Tuning a nanobody against ribosomal protein uS8

The target is the small ribosomal subunit protein uS8: MVMTDPIADMLTRIRNANMVRHEKLEIPASKLKREIAEILKREGFIRDVEFVEDSKQGIIRVFLKYGQNNERVITGLKRISKPGLRVYAKSNEVPRVLNGLGIAIISTSQGVLTDKEARAKQAGGEVLAYVW

The binder is a 120-residue nanobody that starts as: QVQLQESGGGLVQPGGSLRLSCAASGSISSGYVMGWYRQAPGKQREQVATINSLGRTLYADSVKGRFTISRDNAKNTVYLQMNSLKPEDTAVYYCNAVREDDPLGRGESWGQGTQVTVSS

In silico complex, binder last:
């Protein structure tokens, strides 16, 4: 079966590794996936991210983050907009995720932004995922 | 569904402190984001502080550095320590709970509120 939703694949890889408490995972790179990974790092959901060159598009290495009793920092991830059913929102229609402790990731004309950043810039766009 | 009861409100002079408590009827040790909101007369209810089950917090800009949210999961209680109080902090303060598996908060619970008045 041909890969039809690379973002859903990324989120699934993160979810699976996080559930079993792996230290890290690797994801085939793309510009959009790199932007998503950087959001996860700056929002504190993952410890770190590295971009590793290979002979193709490269690899994103994600370092997962856990609390003291090996508690998952990422509690959930949900793919929202899908190739078969795109979801868009105006800046004032983007919901708060978990009363602000989670994020929505939005592809806008001003870049890939969190819900808070999108509201501040008054930028709407495609709602890619919720993370919490 | 958890039931919430606030306490600790009252009258205090500017620069003073209060500690609000929110007792929950059920376990809040896992799966809940707890929060404090406030509503001043003639204004919309606004978020003050939230805390998740791991202790991750978020504060409104107007209270950063003055207010601290904390939780004691063994006592099923959430606290709001309010220092350096100002007249503009006068409001009814509400406790809120949202399940972490409902990240849009559709099934949230609210307390009845406790009055905080900051006046000389």
């Amino acid at each position: 079966m041909v890969m039809t939703d690379p973002i859903a694949d990324m989120l699934t890889r993160i979810r699976n590794a996080n559930m079993v408490r792996h230290e890290k995972l690797e994801i085939p790179a793309s510009k959009l996936k790199r932007e998503i990974a950087e959001i996860l790092k700056r929002e504190g959901f993952i410890r770190d991210v590295e971009f590793v060159e290979d002979s193709k598009q490269g690899i994103i290495r994600v370092f997962l983050k856990y609390g003291q009793n090996n508690e998952r920092v990422i509690t959930g991830l949900k793919r929202i907009s899908k190739p078969g059913l795109r979801v868009y929102a105006k800046s004032n229609e983007v919901p708060r995720v978990l009363n602000g402790l989670g994020i929505a990731i939005i592809s806008t004309s001003q870049g890939v932004l969190t819900d808070k950043e999108a509201r501040a810039k008054q930028a709407g766009g495609e709602v890619l995922a919720y993370v919490w | 569904q958890v039931q919430l009861q606030e306490s600790g409100g009252g009258l205090v002079q500017p620069g003073g402190s209060l500690r609000l408590s929110c007792a929950a009827s059920g376990s809040i040790s896992s799966g809940y984001v707890m929060g404090w909101y406030r509503q001043a007369p003639g204004k919309q209810r606004e978020q003050v502080a939230t805390i998740n089950s791991l202790g991750r917090t978020l504060y409104a800009d107007s209270v950063k550095g003055r207010f601290t949210i904390s939780r004691d999961n063994a006592k099923n209680t959430v606290y709001l320590q309010m220092n350096s109080l100002k007249p503009e902090d006068t409001a009814v303060y509400y406790c809120n709970a949202v399940r972490e598996d409902d990240p849009l908060g559709r099934g949230e619970s609210w307390g009845q509120g406790t009055q905080v008045t900051v006046s000389s």

The site centers on the target's loop from Pro95 to Leu101, along with Phe45, Glu71, Tyr130, Trp132 and their neighbors. Residues are numbered sequentially along each chain, without an antibody numbering scheme. All structures and binding changes here are computed predictions, and none is measured. Each mutant is built on and compared with the template, the best design so far.

What happens when Thr50Ala, Arg56Ala and Leu58Phe are combined in CDR2? The mutant is predicted to bind worse. In the template, Thr50 rests against the target's Leu101 and Leu58 against Gly100, while Arg56 touches Phe45 and Leu101 and hydrogen bonds to the Leu101 backbone. The alanines probably give up useful contact, but the mutant has no reliable pose and no single substitution can be blamed.

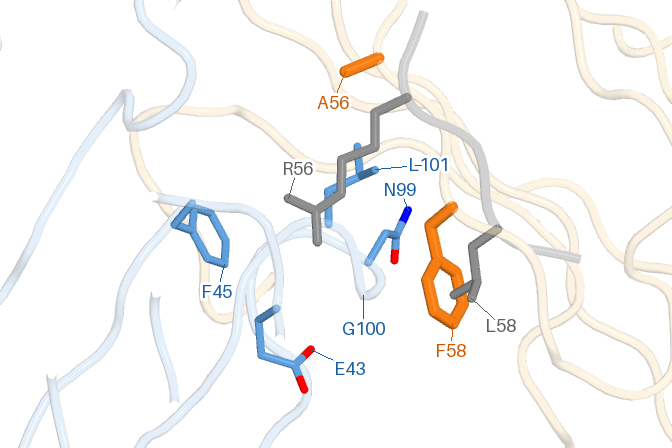
Leu58Phe and Arg56Ala near the target's Phe45, Gly100 and Leu101, with old side chains gray, new ones orange and target residues blue. In every panel, a dashed line is a polar contact in that particular model; the text goes by what most predictions agree on, which may be fewer bonds.

How does Arg56Glu in CDR2 fare with Arg99Lys and Leu104Phe in CDR3? The combination ranks lower. The binder's Arg99 only grazes the target's Leu98, whereas Leu104 lies against Pro95 and Tyr130. Glutamate reverses the charge at 56 and phenylalanine adds bulk at 104; either could matter, but the new contacts cannot be placed with confidence.

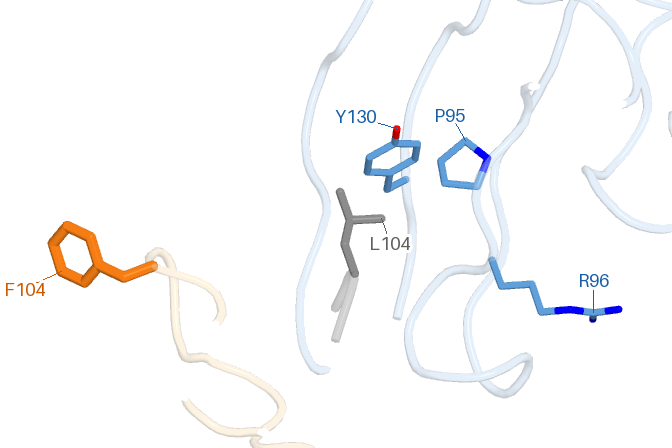
Leu104Phe near the target's Pro95, Arg96 and Tyr130, with the mutant laid onto the template's pose.

What does Asn96Leu do at the base of CDR3? It is predicted to destabilize the complex. Asn96 hydrogen bonds to the target's Asn99, which a leucine side chain cannot do. The mutant's pose is uncertain, but losing that polar partner is a likely cause.

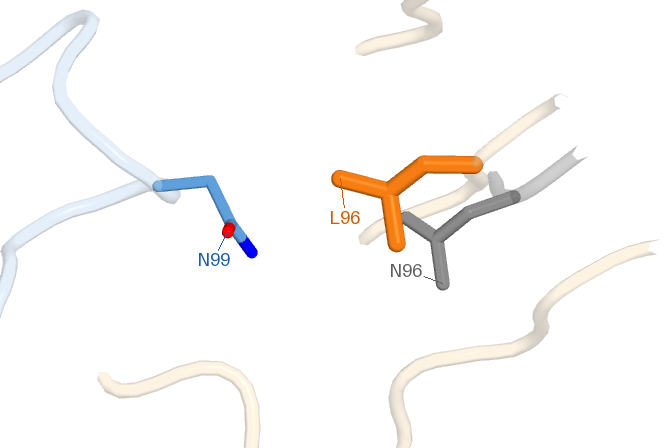
Asn96Leu beside the target's Asn99.

What about Pro103Tyr, in the middle of CDR3? Predicted binding is about the same. Proline sits against the target's Leu98 and Trp132 and shares a backbone hydrogen bond with Leu98. Tyrosine keeps that bond and the Trp132 contact, and reaches Lys78, Val97 and Tyr130. However, the binder's Tyr37 loses its hydrogen bond to Asn99, and Leu104 comes away from Tyr130. Gains and losses seem to cancel, and proline stays.

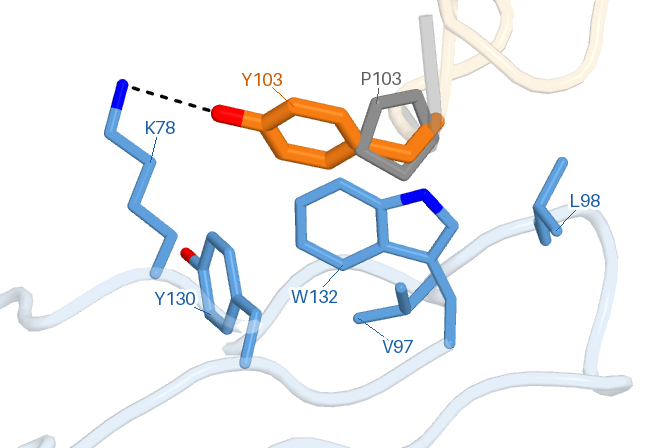
Pro103Tyr among the target's Lys78, Val97, Leu98, Tyr130 and Trp132.

How does Asn52Leu in CDR2 compare? It ranks lower. Asn52 only brushes the target's Leu101, and no dependable pose emerges for leucine, so the contacts do not explain the result.

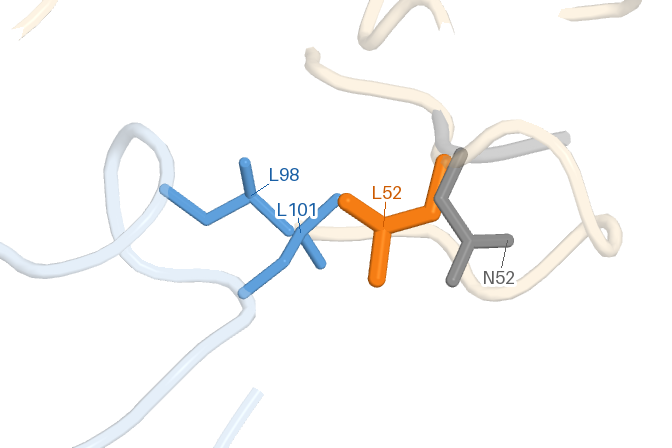
Asn52Leu near the target's Leu98 and Leu101, with the mutant laid onto the template's pose.

What comes of Arg56Leu together with Arg99Ala and Leu104Ile? Predicted binding is weaker. Leucine cannot make Arg56's hydrogen bond to the target's Leu101, alanine trims a side chain that scarcely meets Leu98, and isoleucine reshapes the one facing Pro95 and Tyr130. The pose is unresolved, and the three effects cannot be separated.

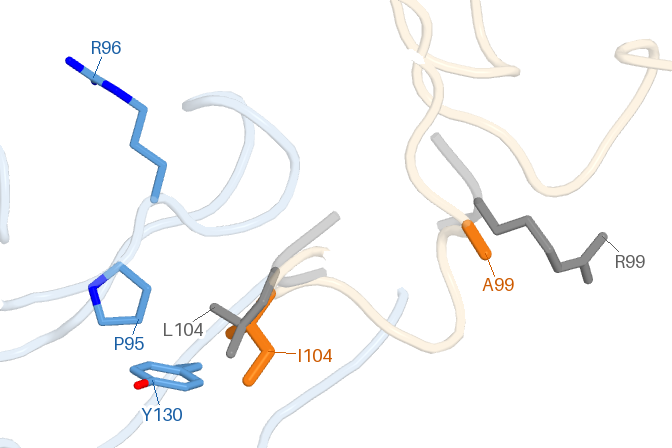
Leu104Ile and Arg99Ala, with the target's Pro95, Arg96 and Tyr130.

And Arg56Ile by itself? It is predicted to diminish binding. Isoleucine might seem suited to the target's hydrophobic Phe45 and Leu101, yet it yields no trustworthy pose. Arginine probably offers more because its long stem can lie against nonpolar groups while its tip donates hydrogen bonds.

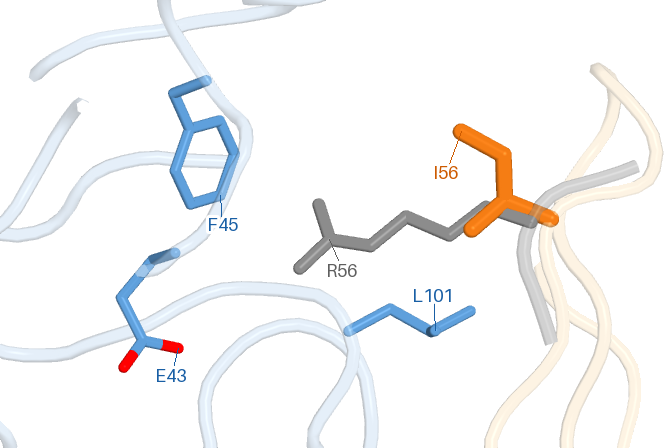
Arg56Ile near the target's Glu43, Phe45 and Leu101.

What is the effect of Val33Ala in CDR1? It is predicted to stabilize the complex, and the mutant becomes the template. Valine touches the target's Leu98 and Leu101; alanine touches only Leu98, and the binder's Arg56 also stops packing against Leu101. Lost contacts do not explain a gain, though a smaller side chain may let the target's loop settle more comfortably.

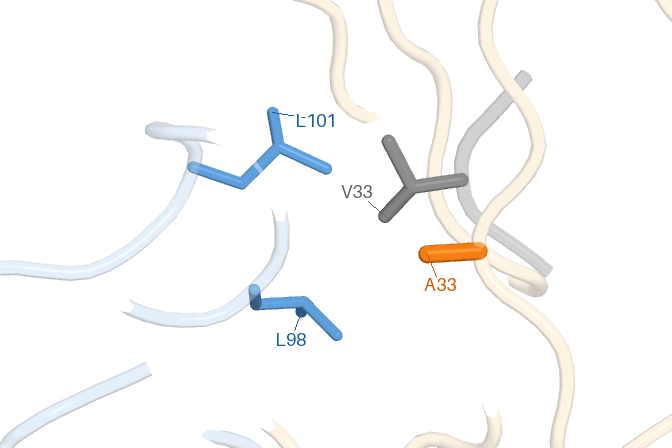
Val33Ala beside the target's Leu98 and Leu101.

How does Arg56Glu fare alongside Glu100Phe and Glu108Tyr in CDR3? This mutant is predicted to bind far worse. In the template, Arg56 leans on the target's Phe45, Glu100 lies against Leu98 with its backbone hydrogen bonded to Trp132, and Glu108 hardly reaches Asn99. With three charged residues altered and no credible pose, the result says little about any one of them.

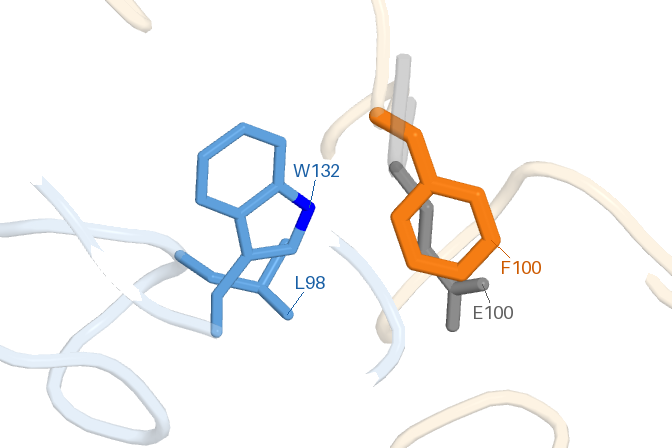
Glu100Phe near the target's Leu98 and Trp132, with the mutant laid onto the template's pose.

What if Arg56Gly removes that CDR2 side chain altogether? The mutant ranks lower. The contact with the target's Phe45 disappears, and glycine only skims Glu71, Arg72 and Val73. Reaching Phe45 seems to require a long side chain.

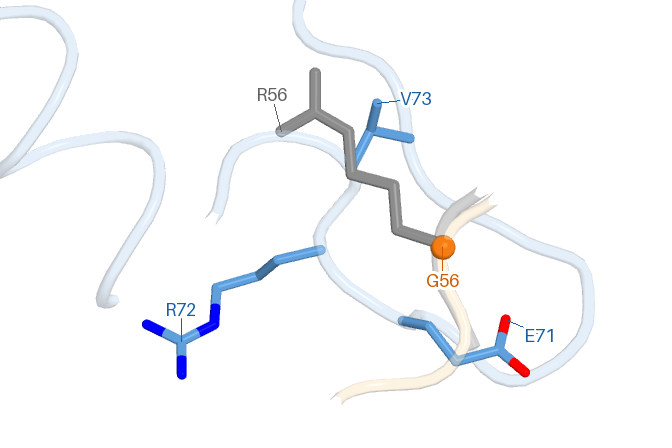
Arg56Gly near the target's Glu71, Arg72 and Val73, with the old binder laid onto the new pose.

Where does Arg56Leu land on its own? It is predicted to bind worse. Leucine settles against the target's Leu101 instead of Phe45. As with isoleucine, a hydrophobic side chain apparently cannot replace arginine's reach and polar tip.

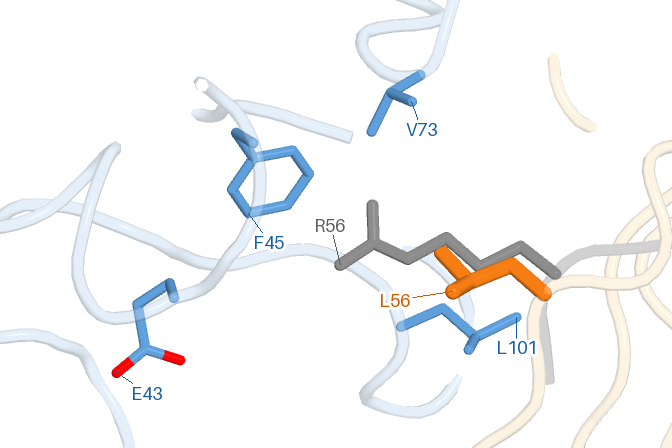
Arg56Leu among the target's Glu43, Phe45, Val73 and Leu101.

What does Glu100Tyr do in CDR3? It is predicted to boost binding and is carried forward. Tyrosine keeps glutamate's contact with the target's Leu98 and the backbone hydrogen bond to Trp132, and adds packing against Thr75. The binder's Leu54 also gains contact with Val73. An uncharged ring plausibly covers this largely nonpolar patch better than a carboxylate does.

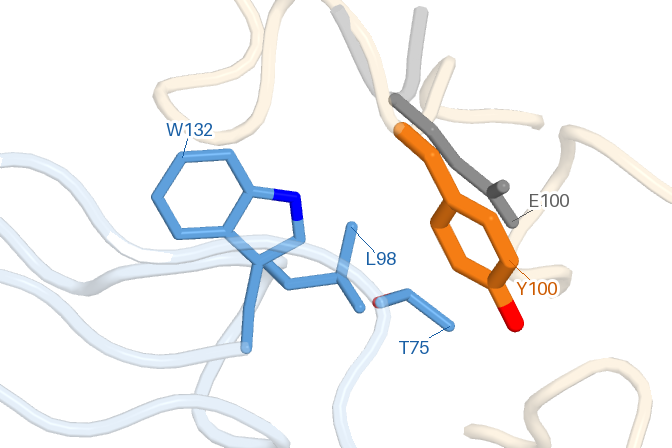
Glu100Tyr with the target's Thr75, Leu98 and Trp132.

What follows from Pro103Lys in the same loop? Predicted binding is far weaker. Proline's packing on the target's Leu98 and Trp132 and its backbone hydrogen bond vanish, leaving lysine just grazing Met19 as the pose shifts. The binder's Ser29 gains a hydrogen bond to Glu71 and Asn52 engages Leu101, but Gln47 and Asn96 lose their bonds to Asn99, and Leu54 leaves Glu71. Since tyrosine is tolerated here, the position may need a ring to lie against Trp132, a role a flexible, charged chain fills poorly.

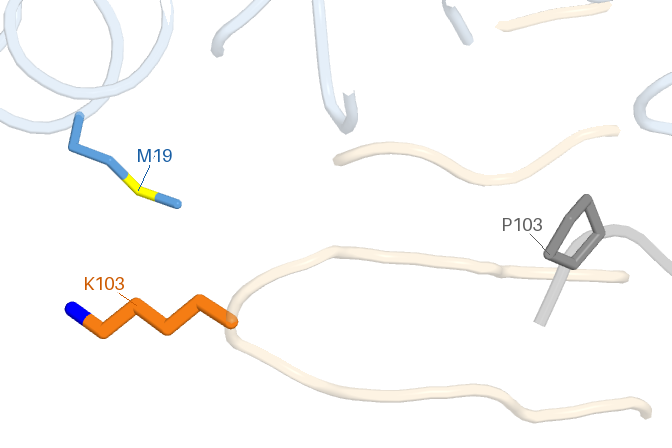
Pro103Lys and the target's Met19, with the old binder laid onto the new pose.

How does Thr57Asn in CDR2 combine with Val98Arg and Leu104Ile in CDR3? The mutant ranks higher and becomes the template. Val98 scarcely meets the target's Leu98 and Asn99, whereas arginine packs against both and hydrogen bonds to Asn99. Position 57 still only brushes Leu101, and Ile104 keeps leucine's contacts with Pro95, Val97 and Tyr130. Elsewhere in the binder, Arg56 regains steady contact with Phe45, and Tyr37 loses its bond to Asn99. Arg98 shows the clearest change, but no mutant isolates its contribution.

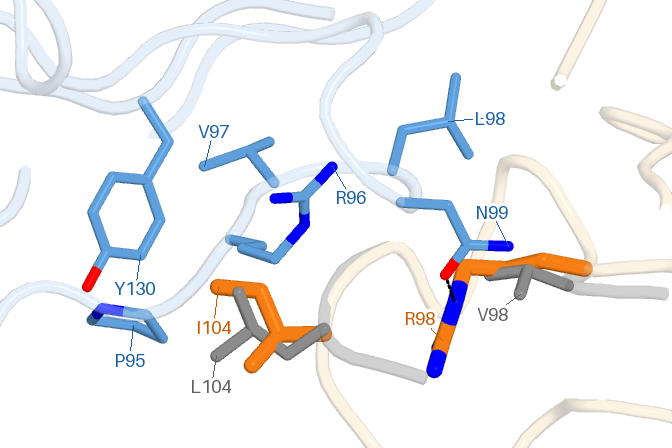
Leu104Ile and Val98Arg along the target's Pro95 to Asn99 and Tyr130.

What about Gly107Pro, late in CDR3? It is predicted to destabilize the complex. Neither residue has lasting contact with the target, so the contacts give no explanation. Proline may restrict a backbone shape that glycine allows.

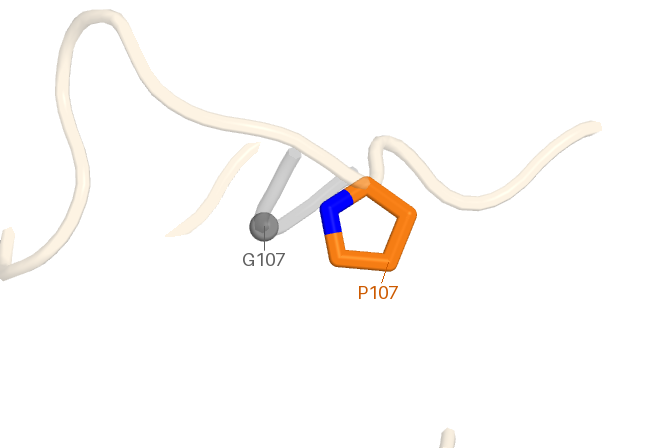
Gly107Pro, with no target residue close enough to draw.

And Arg106Lys, next door? Predicted binding is essentially unchanged, and arginine stays. Both side chains are positively charged and neither steadily touches the target, which fits the neutral result.

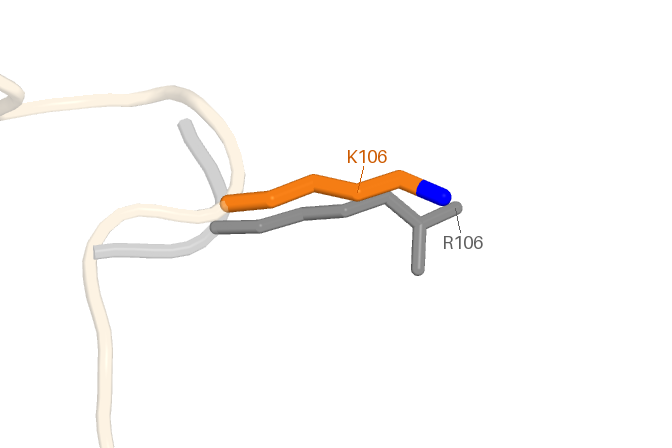
Arg106Lys, with no target residue close enough to draw.

The best design carries Val33Ala, Thr57Asn, Val98Arg, Glu100Tyr and Leu104Ile. It ranks far higher than the starting nanobody and has a confidently predicted interface. Its sequence is: QVQLQESGGGLVQPGGSLRLSCAASGSISSGYAMGWYRQAPGKQREQVATINSLGRNLYADSVKGRFTISRDNAKNTVYLQMNSLKPEDTAVYYCNARRYDDPIGRGESWGQGTQVTVSS

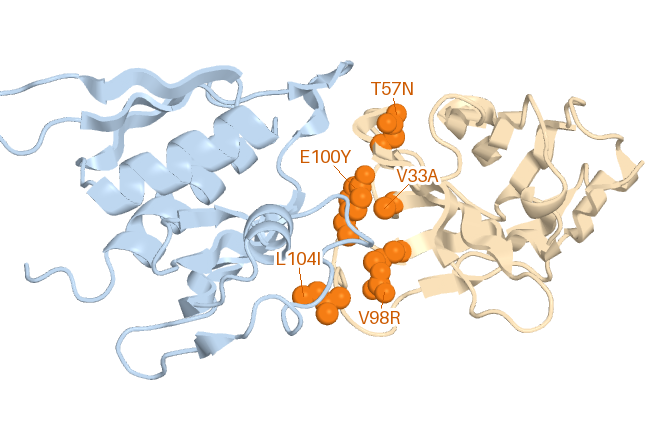
The whole final complex, with the target pale blue, the binder pale orange and side chains that differ from the start as orange spheres.

What does this target want from a binder? The predictions favor nonpolar cover for the target's Leu98 and its surroundings: a small alanine at binder position 33, tyrosine at 100 reaching Thr75, a ring at 103 against Trp132, and leucine or isoleucine at 104 against Pro95, Val97 and Tyr130. They favor polar partners for the target's Asn99, supplied by the binder's Gln47, Asn96 and Arg98. In CDR2, Thr50, Leu54 and Leu58 add packing and Ser53 hydrogen bonds to the target's Glu71. Arginine is preferred at 56, where in the final model it lies against Phe45 and bonds to the backbones of Glu43 and Leu101. The predictions argue against shorter or purely hydrophobic residues at 56, leucine at 52 or 96, lysine at 103 and proline at 107.